Antibody Fv variants against a DUF2141 domain-containing protein

The target is a DUF2141 domain-containing protein from Pseudomonadota.

Target sequence (residues written without a prefix): MVMFKVAMGLMSAGALFASFPAFAHGQEISNDLDRCGASAKGPAVLVDVRGFAAPTGNVRVQSYPATKSAWLAKGAWLNRIDTTVRPSGGGMRFCVPVPEPGRYAIAVRHDRDGNGKTDISRDGGGFSNNPSISIFNLGKPSVQKAAVNVGPGVTRLTIKLQYM

Starting Fv (heavy chain H:, light chain L:, each numbered sequentially): VH: QVQLVQSGAEVKKPGASVKVSCKASGYIFTIGYINWVRQAPGQGLEWMGDIDANDGTTQYDKKFQGRVTMTRDTSISTAYMELSRLRSDDTAVYYCARELIYLMKPIGMDVWGQGTTVTVSS VL: DIQMTQSPSFLSASVGDRVTITCRASQGIDNDLAWYQQKPEKAPKRLIYAANKLQSGVPSRFSGSGSGTEFTLTISSLQPEDFATYYCQQEESDPSTFGQGTKLEIK

All structures and binding outcomes here are computed predictions rather than measurements.

Design 1. H:I101L + H:Y102F + L:D30E makes conservative substitutions in CDR-H3 and CDR-L1. The parent sequence, here the starting Fv, cannot be placed reliably on the target, so its residues have no assignable contacts. Predicted binding is reduced, and the substitutions are dropped. The variant's placement is also uncertain, leaving no structural explanation.

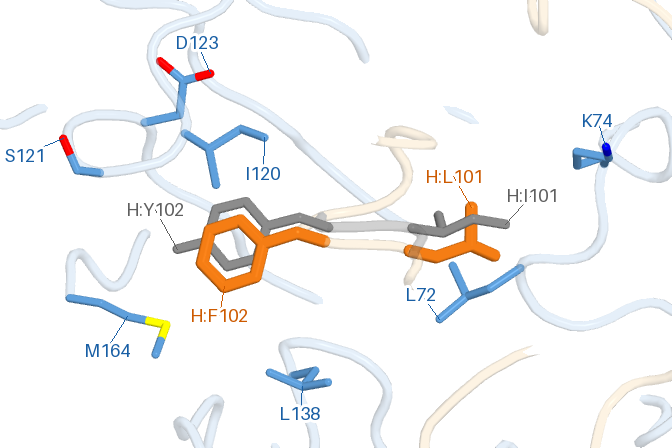
H:Y102F + H:I101L, with old side chains in gray, new ones in orange, and target residues including K74, I120 and L138 in blue. Throughout, dashed lines are the polar contacts of just the one model drawn; the description keeps to bonds found in a majority of the models.

Design 2. H:Y102R + L:L54T + L:E91T adds a positive charge to CDR-H3, puts a polar residue in CDR-L2 and removes an acid from CDR-L3. The design underperforms in silico and is set aside. It has no dependable pose, and the effects of the three substitutions cannot be separated.

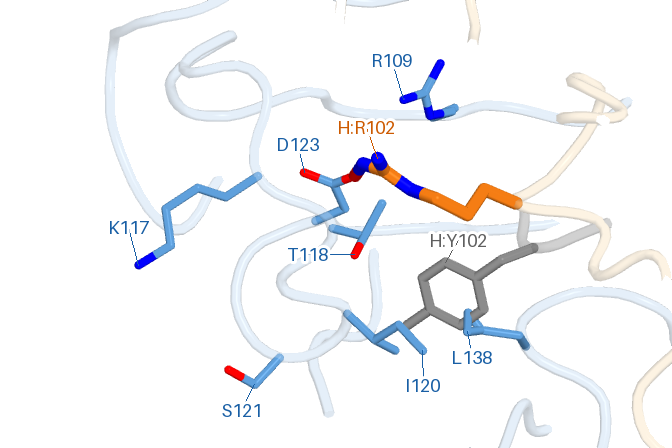
H:Y102R, shown with target residues including R109, I120 and D123.

Design 3. H:Y102R alone exchanges an aromatic ring for a flexible, positively charged side chain. Predicted binding is again reduced, so the parent sequence stands. No trustworthy contacts emerge, but the isolated substitution suggests that arginine suits this position less well than tyrosine.

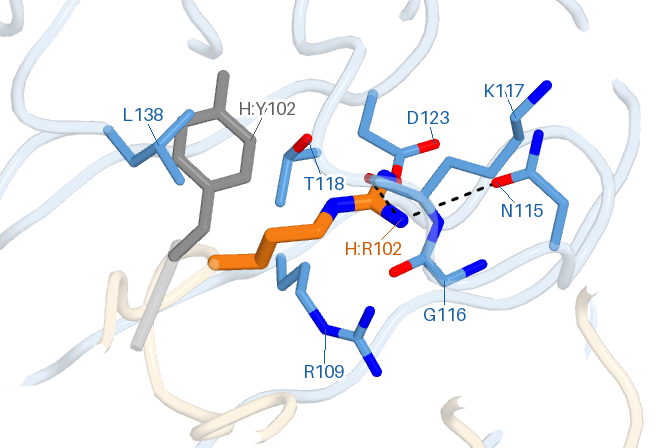
H:Y102R, shown with target residues including R109, K117 and D123.

Design 4. H:D52Y + H:L103H + H:M104Y puts rings in place of a CDR-H2 acid and two hydrophobic CDR-H3 side chains. The parent sequence outperforms this variant in silico and is kept. Added bulk or the lost charge could be responsible, but the pose is too uncertain to say.

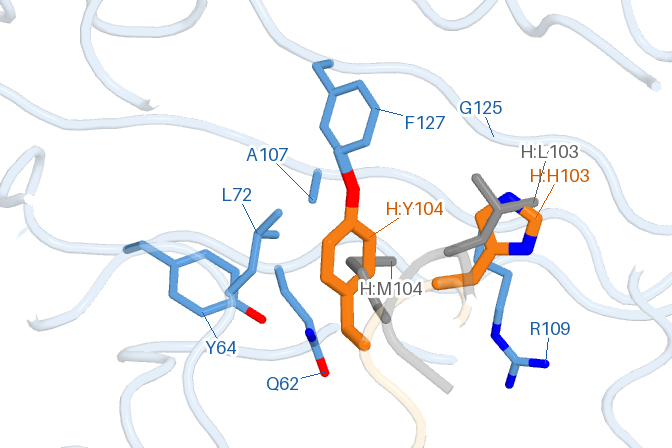
H:M104Y + H:L103H, with L72, A107, R109 and F127 among the target residues drawn.

Design 5. H:Y102K + L:N31D + L:D94K places lysines in CDR-H3 and CDR-L3 and an acid in CDR-L1. The combination reduces predicted binding and is discarded. No reliable pose accounts for this, although the result fits the idea that H:102 disfavors a positive charge.

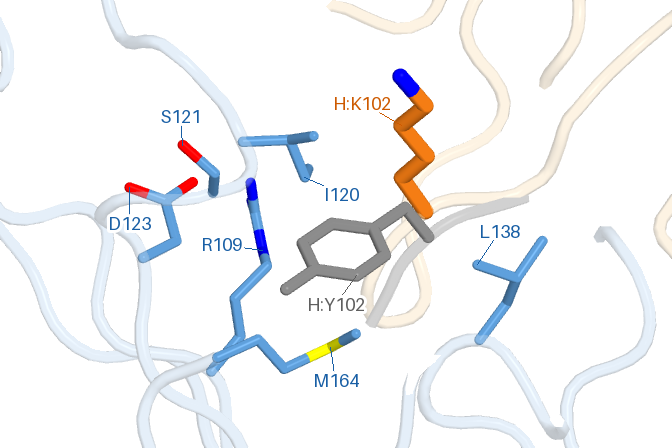
H:Y102K, shown with target residues including I120, D123 and M164.

Design 6. H:I101L + H:K105W + L:N52Q shifts a side-chain branch, replaces a lysine with a large aromatic group and lengthens a CDR-L2 amide. It underperforms in silico, and nothing is carried forward. The binding mode remains unresolved, as does the cause.

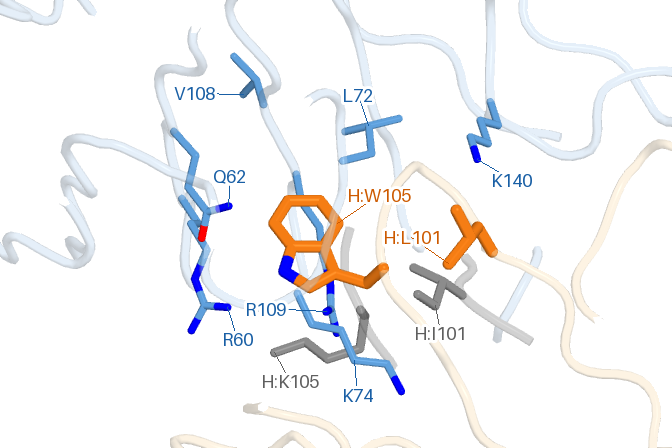
H:K105W + H:I101L, with L72, K74 and R109 among the target residues drawn.

Design 7. H:I31V + H:L103H + L:D94S trims a hydrophobic CDR-H1 side chain, makes H:103 more polar and removes a CDR-L3 charge. Predicted binding is reduced relative to the parent sequence, which stays. There is no credible pose to interpret. H:L103H also appears in design 4, but neither design isolates it.

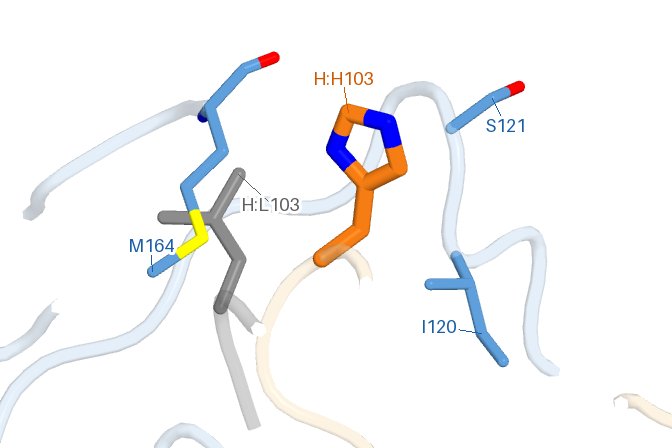
H:L103H with target I120, S121 and M164, the old binder overlaid on the new pose.

Design 8. L:S93A removes a hydroxyl from CDR-L3. Predicted binding is essentially unchanged, and serine is retained. The Fv still lacks a well-defined position on the target, so this says little about the hydroxyl's role in a formed interface.

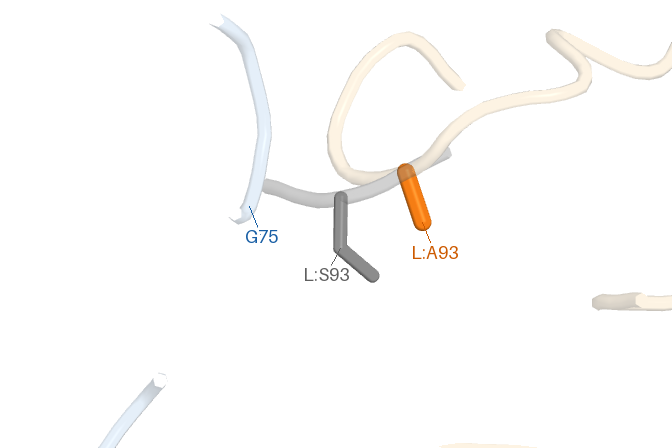
L:S93A, shown with target G75.

Design 9. H:M104L replaces a flexible thioether side chain in CDR-H3 with a shorter, branched one. The variant underperforms in silico, so methionine stays. Since both residues are hydrophobic, reach or shape may matter here, though no reliable pose confirms it.

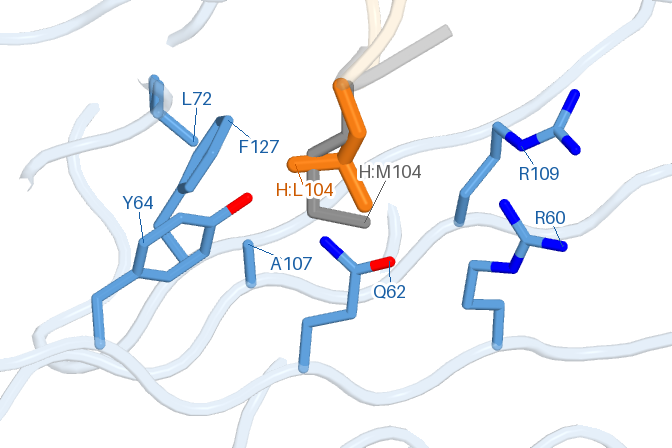
H:M104L, shown with target residues including L72, A107, R109 and F127.

Design 10. L:D94N converts a CDR-L3 acid, which has no assignable contacts, into a neutral amide of similar size. Predicted binding is greatly improved, and this becomes the parent sequence. The Fv now adopts a well-defined pose, with L:N94 against target K74. That contact alone does not explain the gain, because aspartate would normally suit a lysine. One possibility is that the binder already brings enough acidic groups to this area and another is costly to bury. Lysine and serine also remove the acid in designs 5 and 7, so either their accompanying substitutions mask a benefit or asparagine itself matters.

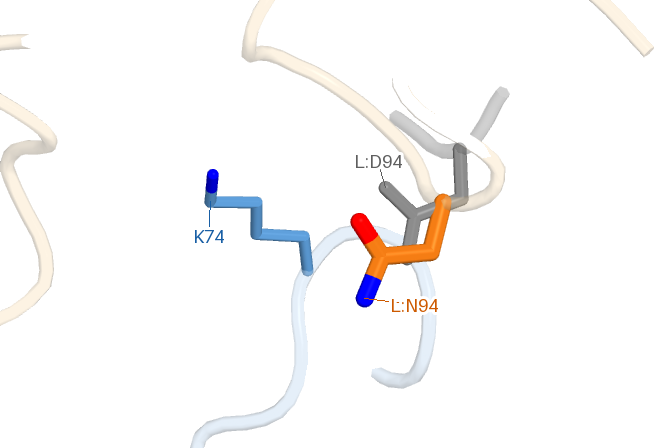
L:D94N, shown with target K74.

Design 11. The substitutions are H:Y102W + H:I107L + L:K53N. In the parent sequence, H:Y102 hydrogen-bonds to the I120 backbone and lies against I120, L138 and M164, while H:I107 has no persistent target partner. L:K53 hydrogen-bonds to the G116 backbone and touches K117. The design outperforms the parent sequence in silico, and all three substitutions are carried forward. H:W102 preserves the tyrosine's contacts and adds G139, and H:L107 grazes T118. L:N53 stays against K117 but now hydrogen-bonds to the T118 backbone, while the unchanged H:K105 gains contact with T118. A closer fit around T118 or the broader ring may help, but no single substitution can be credited.

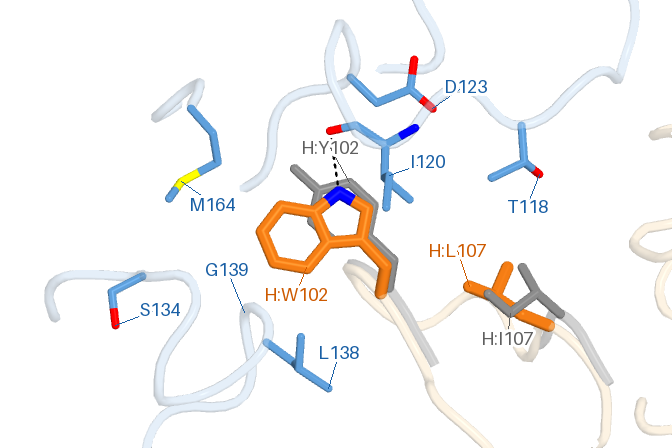
H:Y102W + H:I107L, with T118, I120, L138 and G139 among the target residues drawn.

Design 12. H:W102I + L:E92Y + L:S96G alters both CDR3 loops. H:W102 touches I120, L138, G139 and M164 and hydrogen-bonds to the I120 backbone. L:E92 forms a salt bridge with R80 and a backbone-to-backbone hydrogen bond with G75, and L:S96 makes no lasting target contact. Predicted binding is improved, making this the parent sequence. H:I102 keeps only the packing against I120, and neighboring H:L103 picks up M164 while leaving G125. L:Y92 retains the G75 bond and trades the salt bridge for contact with W77. L:G96 has no consistent target partner, and L:N53 loses its T118 bond. Aromatic packing against W77, perhaps aided by a more flexible CDR-L3, may outweigh the lost polar contacts, though the individual contributions are unknown.

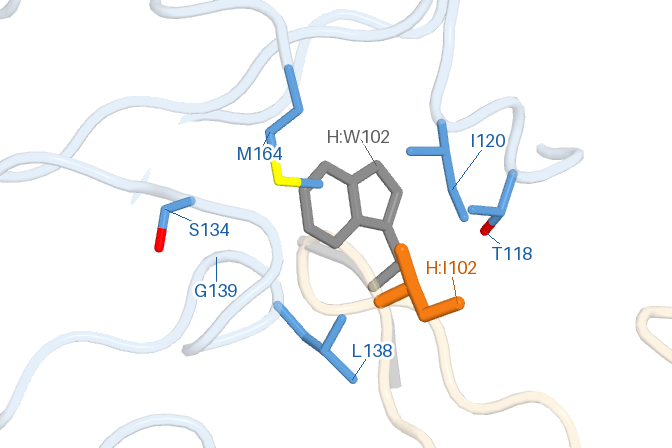
H:W102I, shown with target residues including I120, L138 and M164.

Design 13. H:L103H + L:D30N + L:E91R changes three interface residues. H:L103 hydrogen-bonds through its backbone to R109 and to the L138 backbone, and rests against D123, G124 and M164. L:D30 forms salt bridges with R60 and R80 while lying near the like-charged E28, and L:E91 pairs with K74. Predicted binding is sharply reduced, and the parent sequence is kept. The Fv can no longer be placed with confidence. Lost charge pairing is a likely cause, since asparagine cannot form the salt bridges and arginine would be expected to repel K74. Histidine may also fit poorly at H:103, but it is never tested alone.

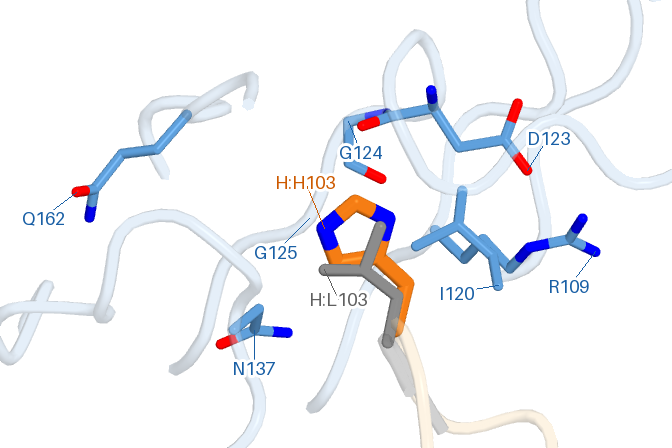
H:L103H, shown with target residues including R109, D123 and G124.

Design 14. H:I28T + H:I31T + H:D55N makes two CDR-H1 side chains smaller and more polar and neutralizes a CDR-H2 acid. Both isoleucines contact F136, and H:I31 also reaches L138. H:D55 lies against K68 and hydrogen-bonds to it through the binder backbone. The design underperforms in silico by a wide margin and is not adopted. H:T28 loses regular contact with the target, H:T31 keeps only L138, and H:N55 just brushes K68 and S69. The pose shifts: H:Y33 and H:D52 release K140, H:Q59 loses its bond to the S69 backbone, and H:Y33 and H:N35 engage K74. Loss of the hydrophobic cover on F136 plausibly contributes, although H:D55N may share responsibility.

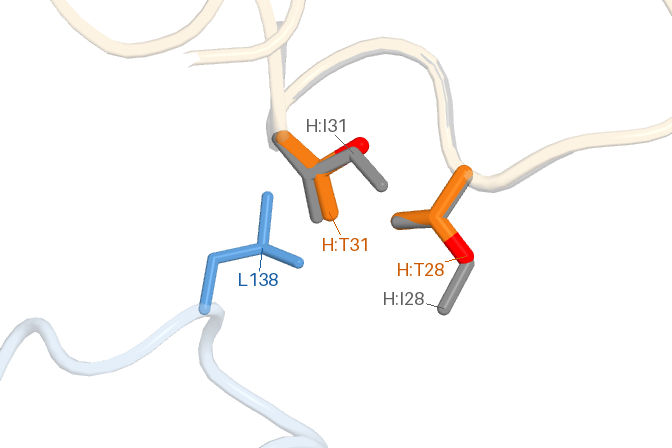
H:I31T + H:I28T with target L138, the old binder overlaid on the new pose.

Design 12 is the best overall, with a confidently modelled interface and predicted binding far above that of the starting Fv. It carries H:Y102I + H:I107L + L:K53N + L:E92Y + L:D94N + L:S96G.

Final sequence: VH: QVQLVQSGAEVKKPGASVKVSCKASGYIFTIGYINWVRQAPGQGLEWMGDIDANDGTTQYDKKFQGRVTMTRDTSISTAYMELSRLRSDDTAVYYCARELIILMKPLGMDVWGQGTTVTVSS VL: DIQMTQSPSFLSASVGDRVTITCRASQGIDNDLAWYQQKPEKAPKRLIYAANNLQSGVPSRFSGSGSGTEFTLTISSLQPEDFATYYCQQEYSNPGTFGQGTKLEIK

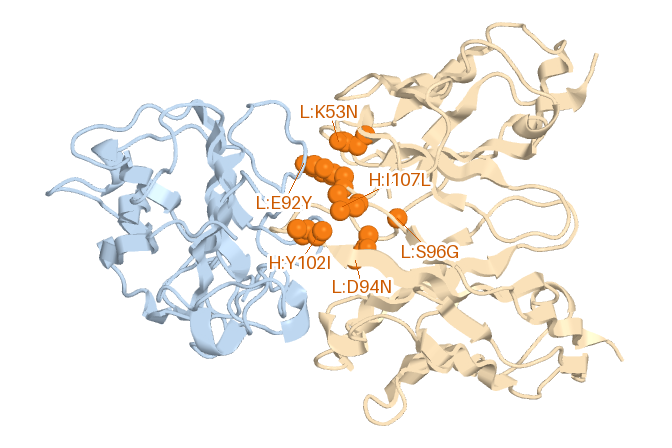
The whole final complex, with the target in pale blue, the binder in pale orange and side chains that differ from the start as orange spheres.

Against this target, the predictions favor hydrophobic heavy-chain contacts combined with precisely placed acids. In CDR-H3, H:L100 covers L138, H:I102 meets I120, and H:L103 packs by D123, G124 and M164 while its backbone bonds to R109 and L138. H:M104 reaches L72, A107, R109 and F127, which may explain why methionine fares better than leucine. In CDR-H1, aliphatic side chains at H:28 and H:31 suit F136.

The favored acids face the target's basic residues: H:E99 and L:E91 at K74, H:D52 at K140, and L:D30 at R60 and R80. With K74 already paired, neutral asparagine is preferred to aspartate at L:94. This is the only gain traced to a single substitution, although L:N94 is not among the final interface contacts. An aromatic residue at L:92, against W77, is favored as part of a combination.

The predictions argue against aspartate at L:94, arginine at H:102 and leucine at H:104, each compared directly in the starting background. Less certainly, because the evidence comes from combined substitutions, they also disfavor lysine at H:102, histidine at H:103, polar replacements for the CDR-H1 isoleucines, and neutralizing or reversing the salt-bridging acids.